Antibody Fv design against a sordariomyceta DUF952 domain-containing protein

A phenylalanine at the end of a helix, flanked by a leucine and a second phenylalanine, was the most distinctive residue of the site on this target, a DUF952 domain-containing protein from sordariomyceta. The binder was an antibody Fv. All structures and outcomes described here were model predictions, and experiments might show different effects on binding.

Target sequence, possibly one domain of the protein: MTSSHPPMPPYIYKILPSAPESPMPAALAASDLDRADGFIHTSTASVIPTTSRLFFSAAPALWILKLSTTALARDGARCLWEGPQGCVHVYAADAGLVSLGAANVVDVMRFVRREEEPWEEVFGKEDARAWLVDA

Starting design: VH: QVQLQESGGDLVKPGGSLRLSCAASGFTFSDSDMNWVRQAPGKGLEWLSSITNVRNRTNYADSVKGRFTISRDNAKNSLYLQMNSLRAEDTAVYYCARTDLESFSYLDLDYWGQGTLVTVSS VL: QSALTQPPSASGSPGQSVTISCTGTSSDSGYEVVISWYQQHPGKAPKLMIYENSERASGVPDRFSGSKSGNTASLTVSGLQAEDEADYFCSSAPGYTRFVFGGGTKLTVL

Structure prediction before any mutation:
């Protein structure tokens, strides 16, 4: 048993390289990565810039889902600190994969970068910092 | 200093079983994810299995799923690989390796043991 | 699943630079994979050289550098020395359950 992890924040974030269905459906299609791993990959606000730089370096735009950890827990999902700092893995209560959708996605924001603009610079701007919160 | 030492490699007949051990020192073993990687003679590296420090979640390469079982004993700073239904293609040097938790890739193995040889031959 | 392709061999003379490629660094899910590089001398365990595409591991000389552009990652060894003769492997895993190594490149110092 370890107590080195912080409390789970009220919001965690999922990065999408393409626009999600709008309006938000009851269930979004799961990514191949999440299906293969058996959990949803998410991040705290603080590591979104690093995650975007490492995994989405060629993407000209990203859509970020803001997820309510309270809503996820209400449906029996378990949010666990696994892997590097700021990585949160979301497991279903039973076998299978958590469905992200209207019940747990509280907002979506699109971020666009200029050619060669680093993602860290995009997420450092005032509107991004106001929207990406750790508390 | 980080040390990983594998043991238990041996000559076994096809269909047999073998248990490998990896003794760890020089770091907080219970905070680390651990892996097994093998290398057949004259061939490249093949990742086989991982076990997380949280909830002991395990993952396996398809080539060994159902035949090999990774486990750990944090009180003994030890990692294990139980290998059943061994085949000739399992002949390899087996390494244990530590996942680098400072990396966001979660894919780099920052320290490796020296390996233990498993030979499967009739 | 994603396969990482490396040339089977590379060579250079002492003092020259050699670049080893690792192709297949894109994934089906629309995100890039992150590449690490390992050096392995004969009879020895692999040693991590580069992680997060371009970060040098502790104790690795700055003549080793990594880069990634599009579907291809590269390891460049400048100022070749005799001790650089070894096998080099790239690796990635886009998630917990998919972990791969490239086939390896034997670097010969002429």

Numbering ran sequentially along each chain and followed no antibody scheme. Binder residues carry a VH or VL prefix, and those without one belong to the target.

In the starting model, that phenylalanine, F55, faced CDR-L1. VL Y31 lay against L33, F55 and F56, VL V34 touched L54 and F55, and VL E32 hydrogen-bonded along the stretch from F55 to A58. CDR-H3 placed VH F104 on the helical residues V47, T50 and L54, while CDR-L3 reached D37, F39 and H89. This design was the first lead, and each mutant was built from the current lead and compared with it.

1. VH R57→S with VL Y31→N was strongly disfavored by the calculation. In the lead, VH R57 of CDR-H2 had rested against Y91 and hydrogen-bonded to it, and VL Y31 had covered the hydrophobic group of L33, F55 and F56. The mutant could not be placed reliably on the target, so its contacts were unknown. Short polar side chains plausibly covered these surfaces poorly, but the effects of the two replacements could not be separated. Neither was kept.

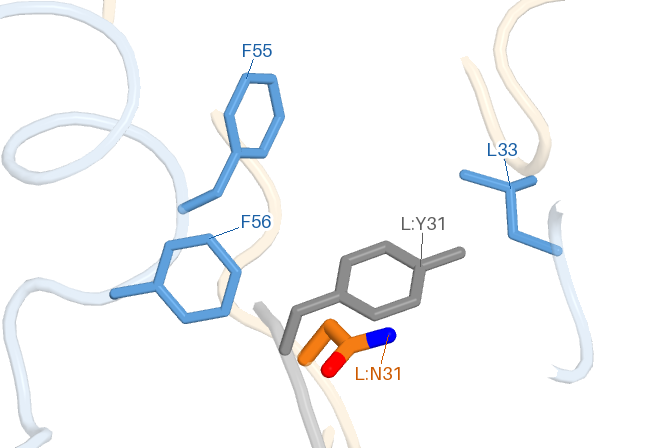
VL Y31→N is shown with the old side chain in gray, the new one in orange and target residues L33, F55 and F56 in blue. Throughout, dashed lines are the polar contacts of just the one model drawn; some don't hold up in repeat predictions, and the text doesn't count them.

2. VL T97→V left predicted affinity about the same. The threonine, in CDR-L3, had hydrogen-bonded to D37 through both backbone and side chain, whereas valine, similar in shape but without a hydroxyl, made no lasting contact. VL Y96 also lost its backbone bond to D37 and its contact with H89, while VL E32 gained packing against F56. The threonine's bonds therefore seemed dispensable or easily offset. The starting design remained the current lead.

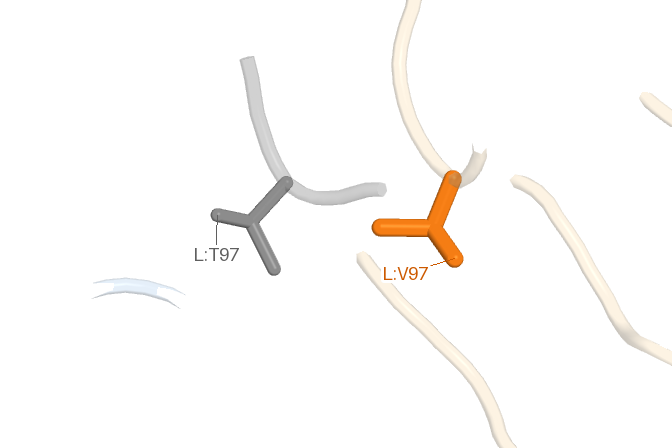
VL T97→V is shown with the old binder laid onto the new pose and no target residue near enough to draw.

3. The mutant carrying VH V54→I, VH Y106→M and VL Y96→L was roughly level with the current lead by the score. VH V54 in CDR-H2 had only grazed W81 and E82, and isoleucine found no stable partner. In CDR-H3, methionine lay against G83 and P84 as VH Y106 had. VL L96 gave up the tyrosine's contacts with D37, F39 and H89 and settled against H41 and F55. One set of packing contacts may have stood in for another. The lead was unchanged.

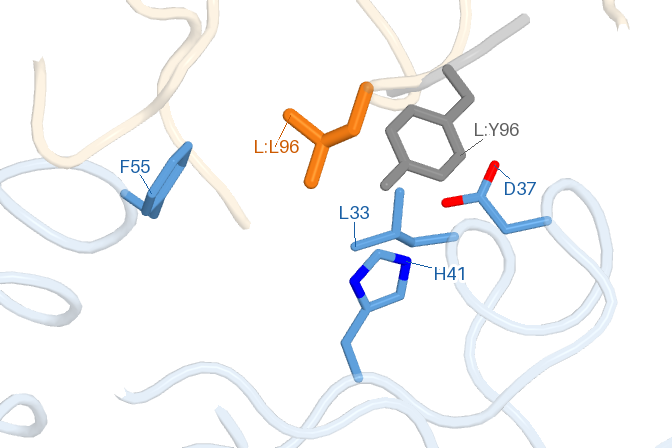
VL Y96→L is shown near target L33, D37, H41 and F55, with the old binder superimposed on the new pose.

4. With VH S105→L and VL E32→M, the design was far less likely to bind, by the model. VH S105 in CDR-H3 had made no regular contact. VL E32 had formed a backbone-to-backbone hydrogen bond with F55, along with bonds to S57 and the backbone of A58. No trustworthy pose emerged for the mutant. Methionine lacks the carboxylate that suits such a polar loop edge, which could explain the result, although a bulkier residue in CDR-H3 might also have contributed. Both replacements were dropped.

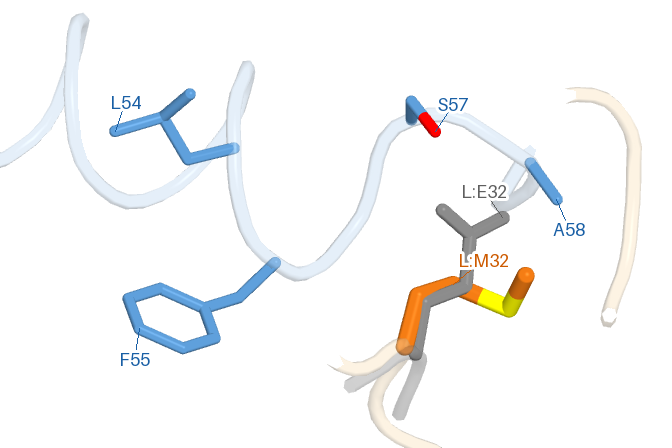
VL E32→M is shown beside target L54, F55, S57 and A58.

5. The calculation had no clear preference between the current lead and VH R57→L with VL Y96→K. Leucine lost the arginine's hydrogen bond and packing with Y91 and merely brushed E82. Lysine left the tyrosine's partners D37, F39 and H89 and lay against F55 and P84, presumably through its aliphatic stem, and VL E32 picked up F56. The Y91 contact thus appeared nonessential in this combination, which cast more suspicion on VL Y31→N in mutant 1. The lead stayed as it was.

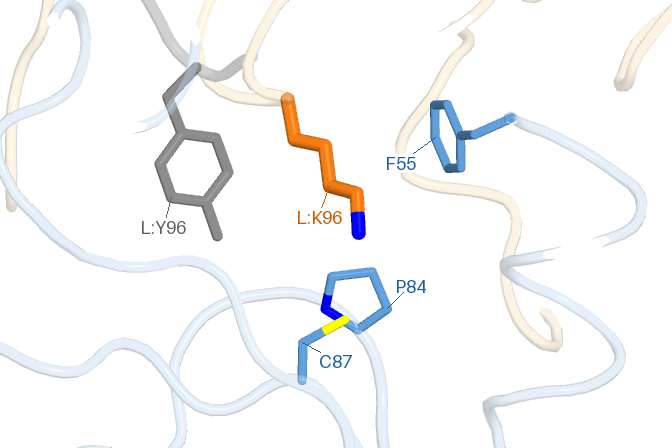
VL Y96→K is shown with target F55, P84 and C87, the old binder overlaid on the new pose.

6. Predicted affinity was higher with VH D33→N, VH D108→Q and VL V33→N. These positions, in CDR-H1, CDR-H3 and CDR-L1 respectively, had no persistent contact with the target before or after. Elsewhere, VL D28 moved against the like-charged D32 and VL E32 gained F56, while VH Y106 lost G83 and VL Y96 lost its backbone bond to D37. These shifts did not explain the gain. Removing negative charge might have suited a site bearing D32, D37 and E82, but no replacement was tested alone. All three passed into the new lead.

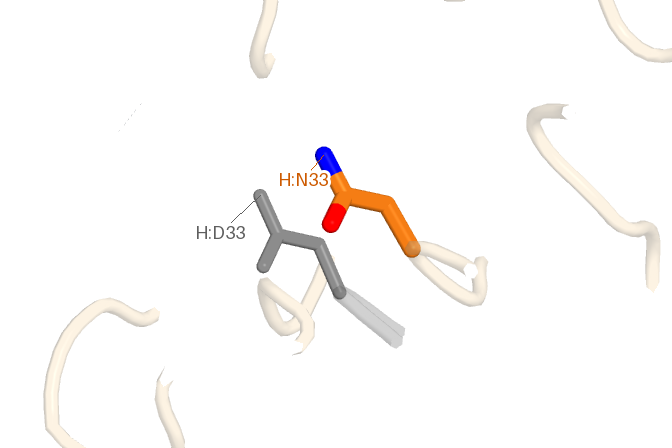
VH D33→N is shown with no target residue within drawing distance.

7. VL T97→G was superior by the score. In the current lead the threonine no longer held a steady contact, and glycine made none either. Its neighbor VL Y96, however, regained the backbone bond to D37 and packing against F39. VH R55 came to rest on Y91, VH R57 left E82, and VL D28 withdrew from D32. Glycine allows backbone conformations that the branched threonine and valine resist, so it may have helped CDR-L3 seat itself. This mutant became the current lead.

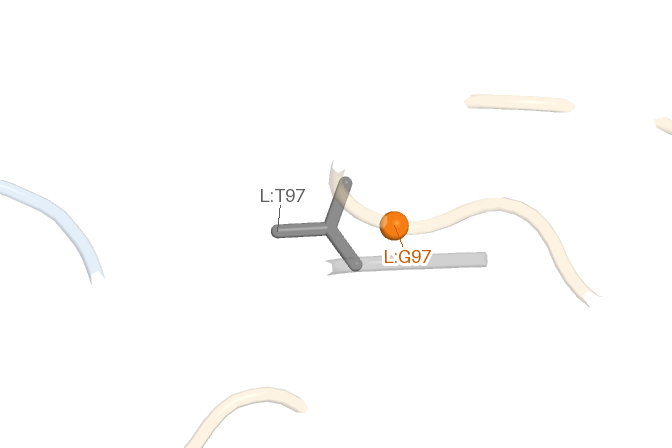
VL T97→G is shown without target residues, none being close enough to draw.

8. VH L101→P, VL S29→R and VL Y96→R together gave a much lower predicted affinity. Proline in CDR-H3 lost the leucine's contact with G83. In CDR-L1, arginine leaned on D32, which the serine had only skimmed. VL R96 kept the backbone bond to D37 but traded the tyrosine's packing against F39, E82, G83 and H89 for A36 and D37. A salt bridge that VL R98 made with D37 in the lead also disappeared. Disruption around CDR-L3 was a plausible cause, though proline could also have distorted CDR-H3. The mutant was set aside.

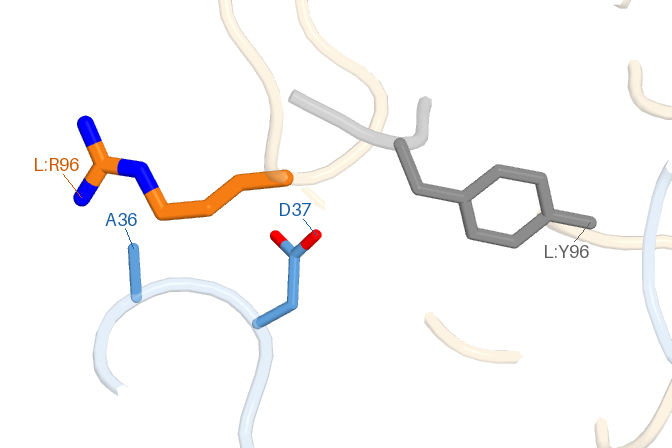
VL Y96→R is shown next to target A36 and D37, with the old binder laid onto the new pose.

9. VL Y31→I with VL R98→Y was disfavored by the calculation. Isoleucine retained the contacts of VL Y31 with L33 and F56 and added F55, so the hydrophobic patch stayed covered. In CDR-L3, tyrosine could not reproduce the arginine's salt bridge with D37 and found no other lasting contact. The lost charge pair was the more evident explanation, although the mutant did not isolate it. The current lead was retained.

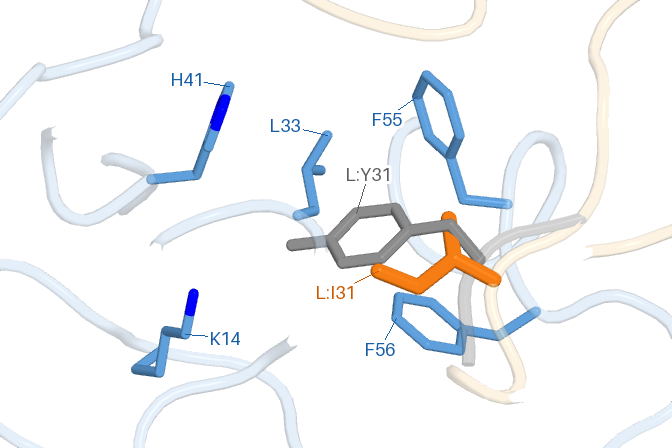
VL Y31→I is shown among target K14, L33, H41, F55 and F56.

10. The single replacement VL E32→Y was inferior by the score. Glutamate had lain along F55, F56 and S57, hydrogen-bonding to the S57 side chain and the backbones of F55, S57 and A58. Tyrosine held none of these contacts, and neighboring VL Y31 lost F56. A carboxylate can accept hydrogen bonds from closely spaced hydroxyl and amide groups, an arrangement that a bulky phenol probably could not match. Glutamate was kept.

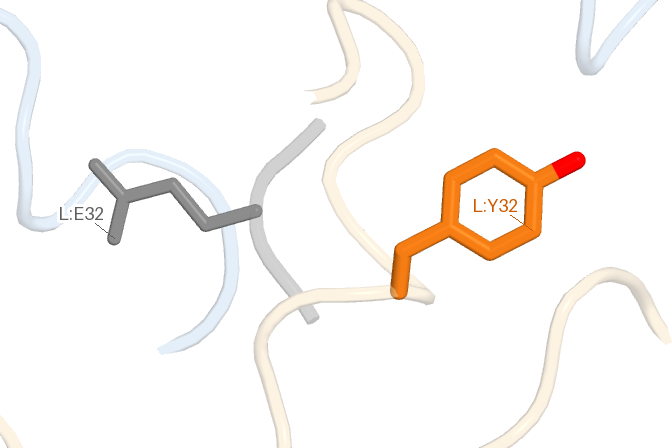
VL E32→Y is shown with the old binder superimposed on the new pose and no target residue close enough to appear.

11. The combination of VL D28→S, VL Y31→F and VL Y96→N was much less likely to bind, by the model. Serine in CDR-L1 lightly touched D32, where the aspartate had made no stable contact. Phenylalanine kept L33 and F56 and added F55. Asparagine preserved the backbone bond to D37 but lost the packing against F39, E82, G83 and H89, and the VL R98 salt bridge vanished again. As in mutant 8, the contacts pointed toward CDR-L3: unlike leucine and lysine earlier, the new residue there found no alternative packing on F55. None of the three was carried forward.

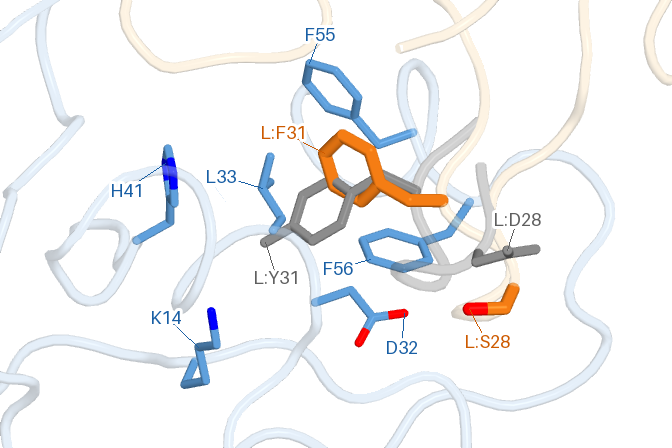
VL Y31→F and VL D28→S are shown with target K14, D32, L33, H41, F55 and F56.

12. VH V54→E with VH L101→G was favored by the calculation. Valine had just reached E82, and glutamate made only glancing contact with W81, E82 and G83. Glycine gave up the leucine's packing against G83. The contacts did not account for the improvement, particularly with a new acid near E82. Glycine may have given CDR-H3 a freedom that leucine and proline did not, but neither replacement could be credited alone. Both entered the current lead.

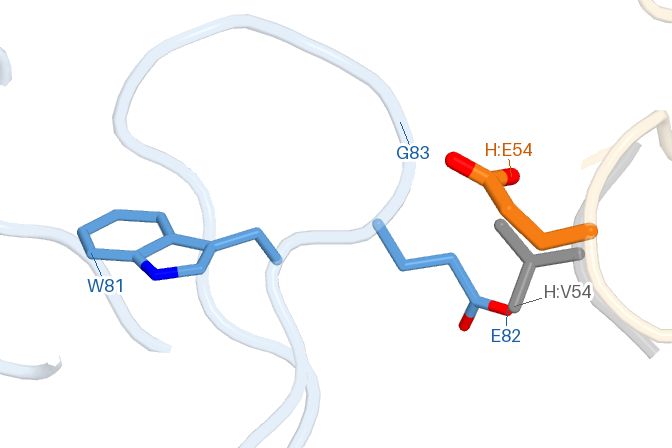
VH V54→E is shown beside target W81, E82 and G83.

13. Predicted affinity was lower with VL E32→P. Proline lost all the glutamate's hydrogen bonds and packing from F55 to A58. VL Y31 lost F56 and gained H41, and VH F104 added T51. Proline has neither a carboxylate nor a backbone amide hydrogen, so this result, like those with methionine and tyrosine, suggested that the polar network mattered. The lead kept its glutamate.

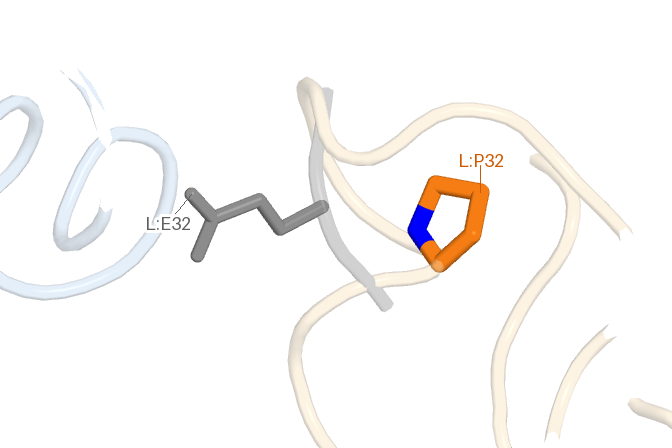
VL E32→P is shown with the old binder overlaid on the new pose and no target residue in drawing range.

14. VH R55→D, VH F104→L and VL Y31→V produced a mutant that was far inferior by the score. In CDR-H2, arginine had rested on L80 close to the like-charged R78, while aspartate lost L80 and met another like charge, E82. Leucine kept the phenylalanine's contacts with V47 and T50 but no longer reached L54. Valine kept F55 and F56 but missed L33. The smaller side chains probably covered too little hydrophobic surface, though their individual shares were unknown. The mutant was not adopted.

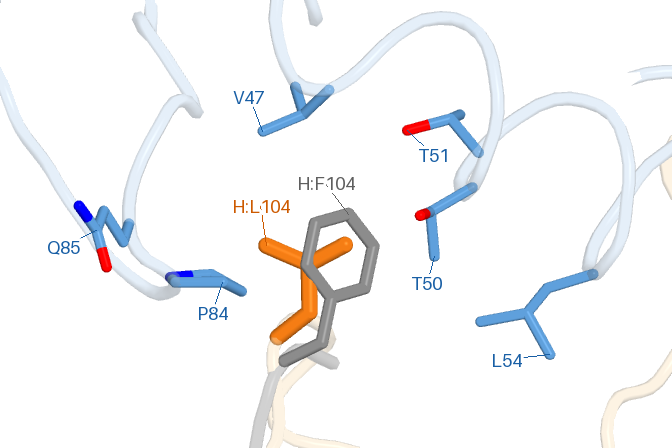
VH F104→L is shown with target V47, T50, T51, L54, P84 and Q85.

The best design overall was mutant 12, whose predicted affinity was far higher than that of the start and whose interface was modelled with confidence. It carried VH D33→N, VH V54→E, VH L101→G, VH D108→Q, VL V33→N and VL T97→G.

Final design: VH: QVQLQESGGDLVKPGGSLRLSCAASGFTFSDSNMNWVRQAPGKGLEWLSSITNERNRTNYADSVKGRFTISRDNAKNSLYLQMNSLRAEDTAVYYCARTDGESFSYLQLDYWGQGTLVTVSS VL: QSALTQPPSASGSPGQSVTISCTGTSSDSGYENVISWYQQHPGKAPKLMIYENSERASGVPDRFSGSKSGNTASLTVSGLQAEDEADYFCSSAPGYGRFVFGGGTKLTVL

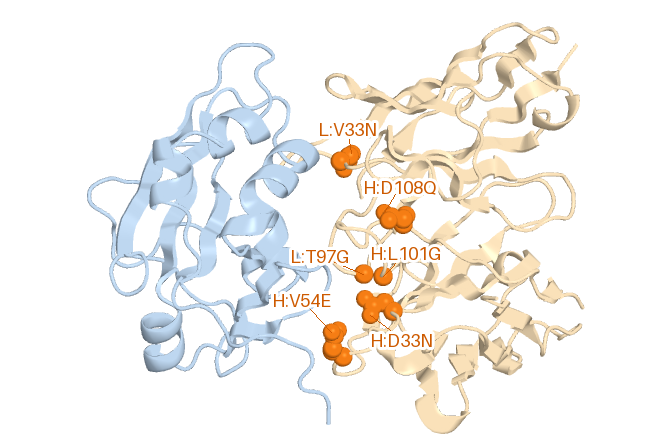
The whole final complex is shown with the target in pale blue, the binder in pale orange and the side chains that differ from the start as orange spheres.

The predictions favored a binder that covered the hydrophobic surface around L54, F55 and F56 and secured its polar edges. The clearest preference was for glutamate at VL 32, bonded to the stretch from F55 to A58. Evidence from combined replacements also supported large aromatic side chains at VL 31 and VH 104, and arginine at VL 98 to pair with D37. VL 96 appeared to need a side chain able to pack on the target's rings: tyrosine was retained, and leucine and lysine were tolerated in early combinations. VL V34, VL E52 and VH L107 also lined the patch but were never varied, whereas VH R57 and VH Y106 tolerated some change.

The predicted gains came from positions left with little or no direct contact, through glycine at VL 97 and through combinations that included amides in place of VH aspartates or glycine in CDR-H3. The calculations argued against replacing VL E32, and against combinations that broke the salt bridge to D37 or shrank the side chains covering L33 and L54.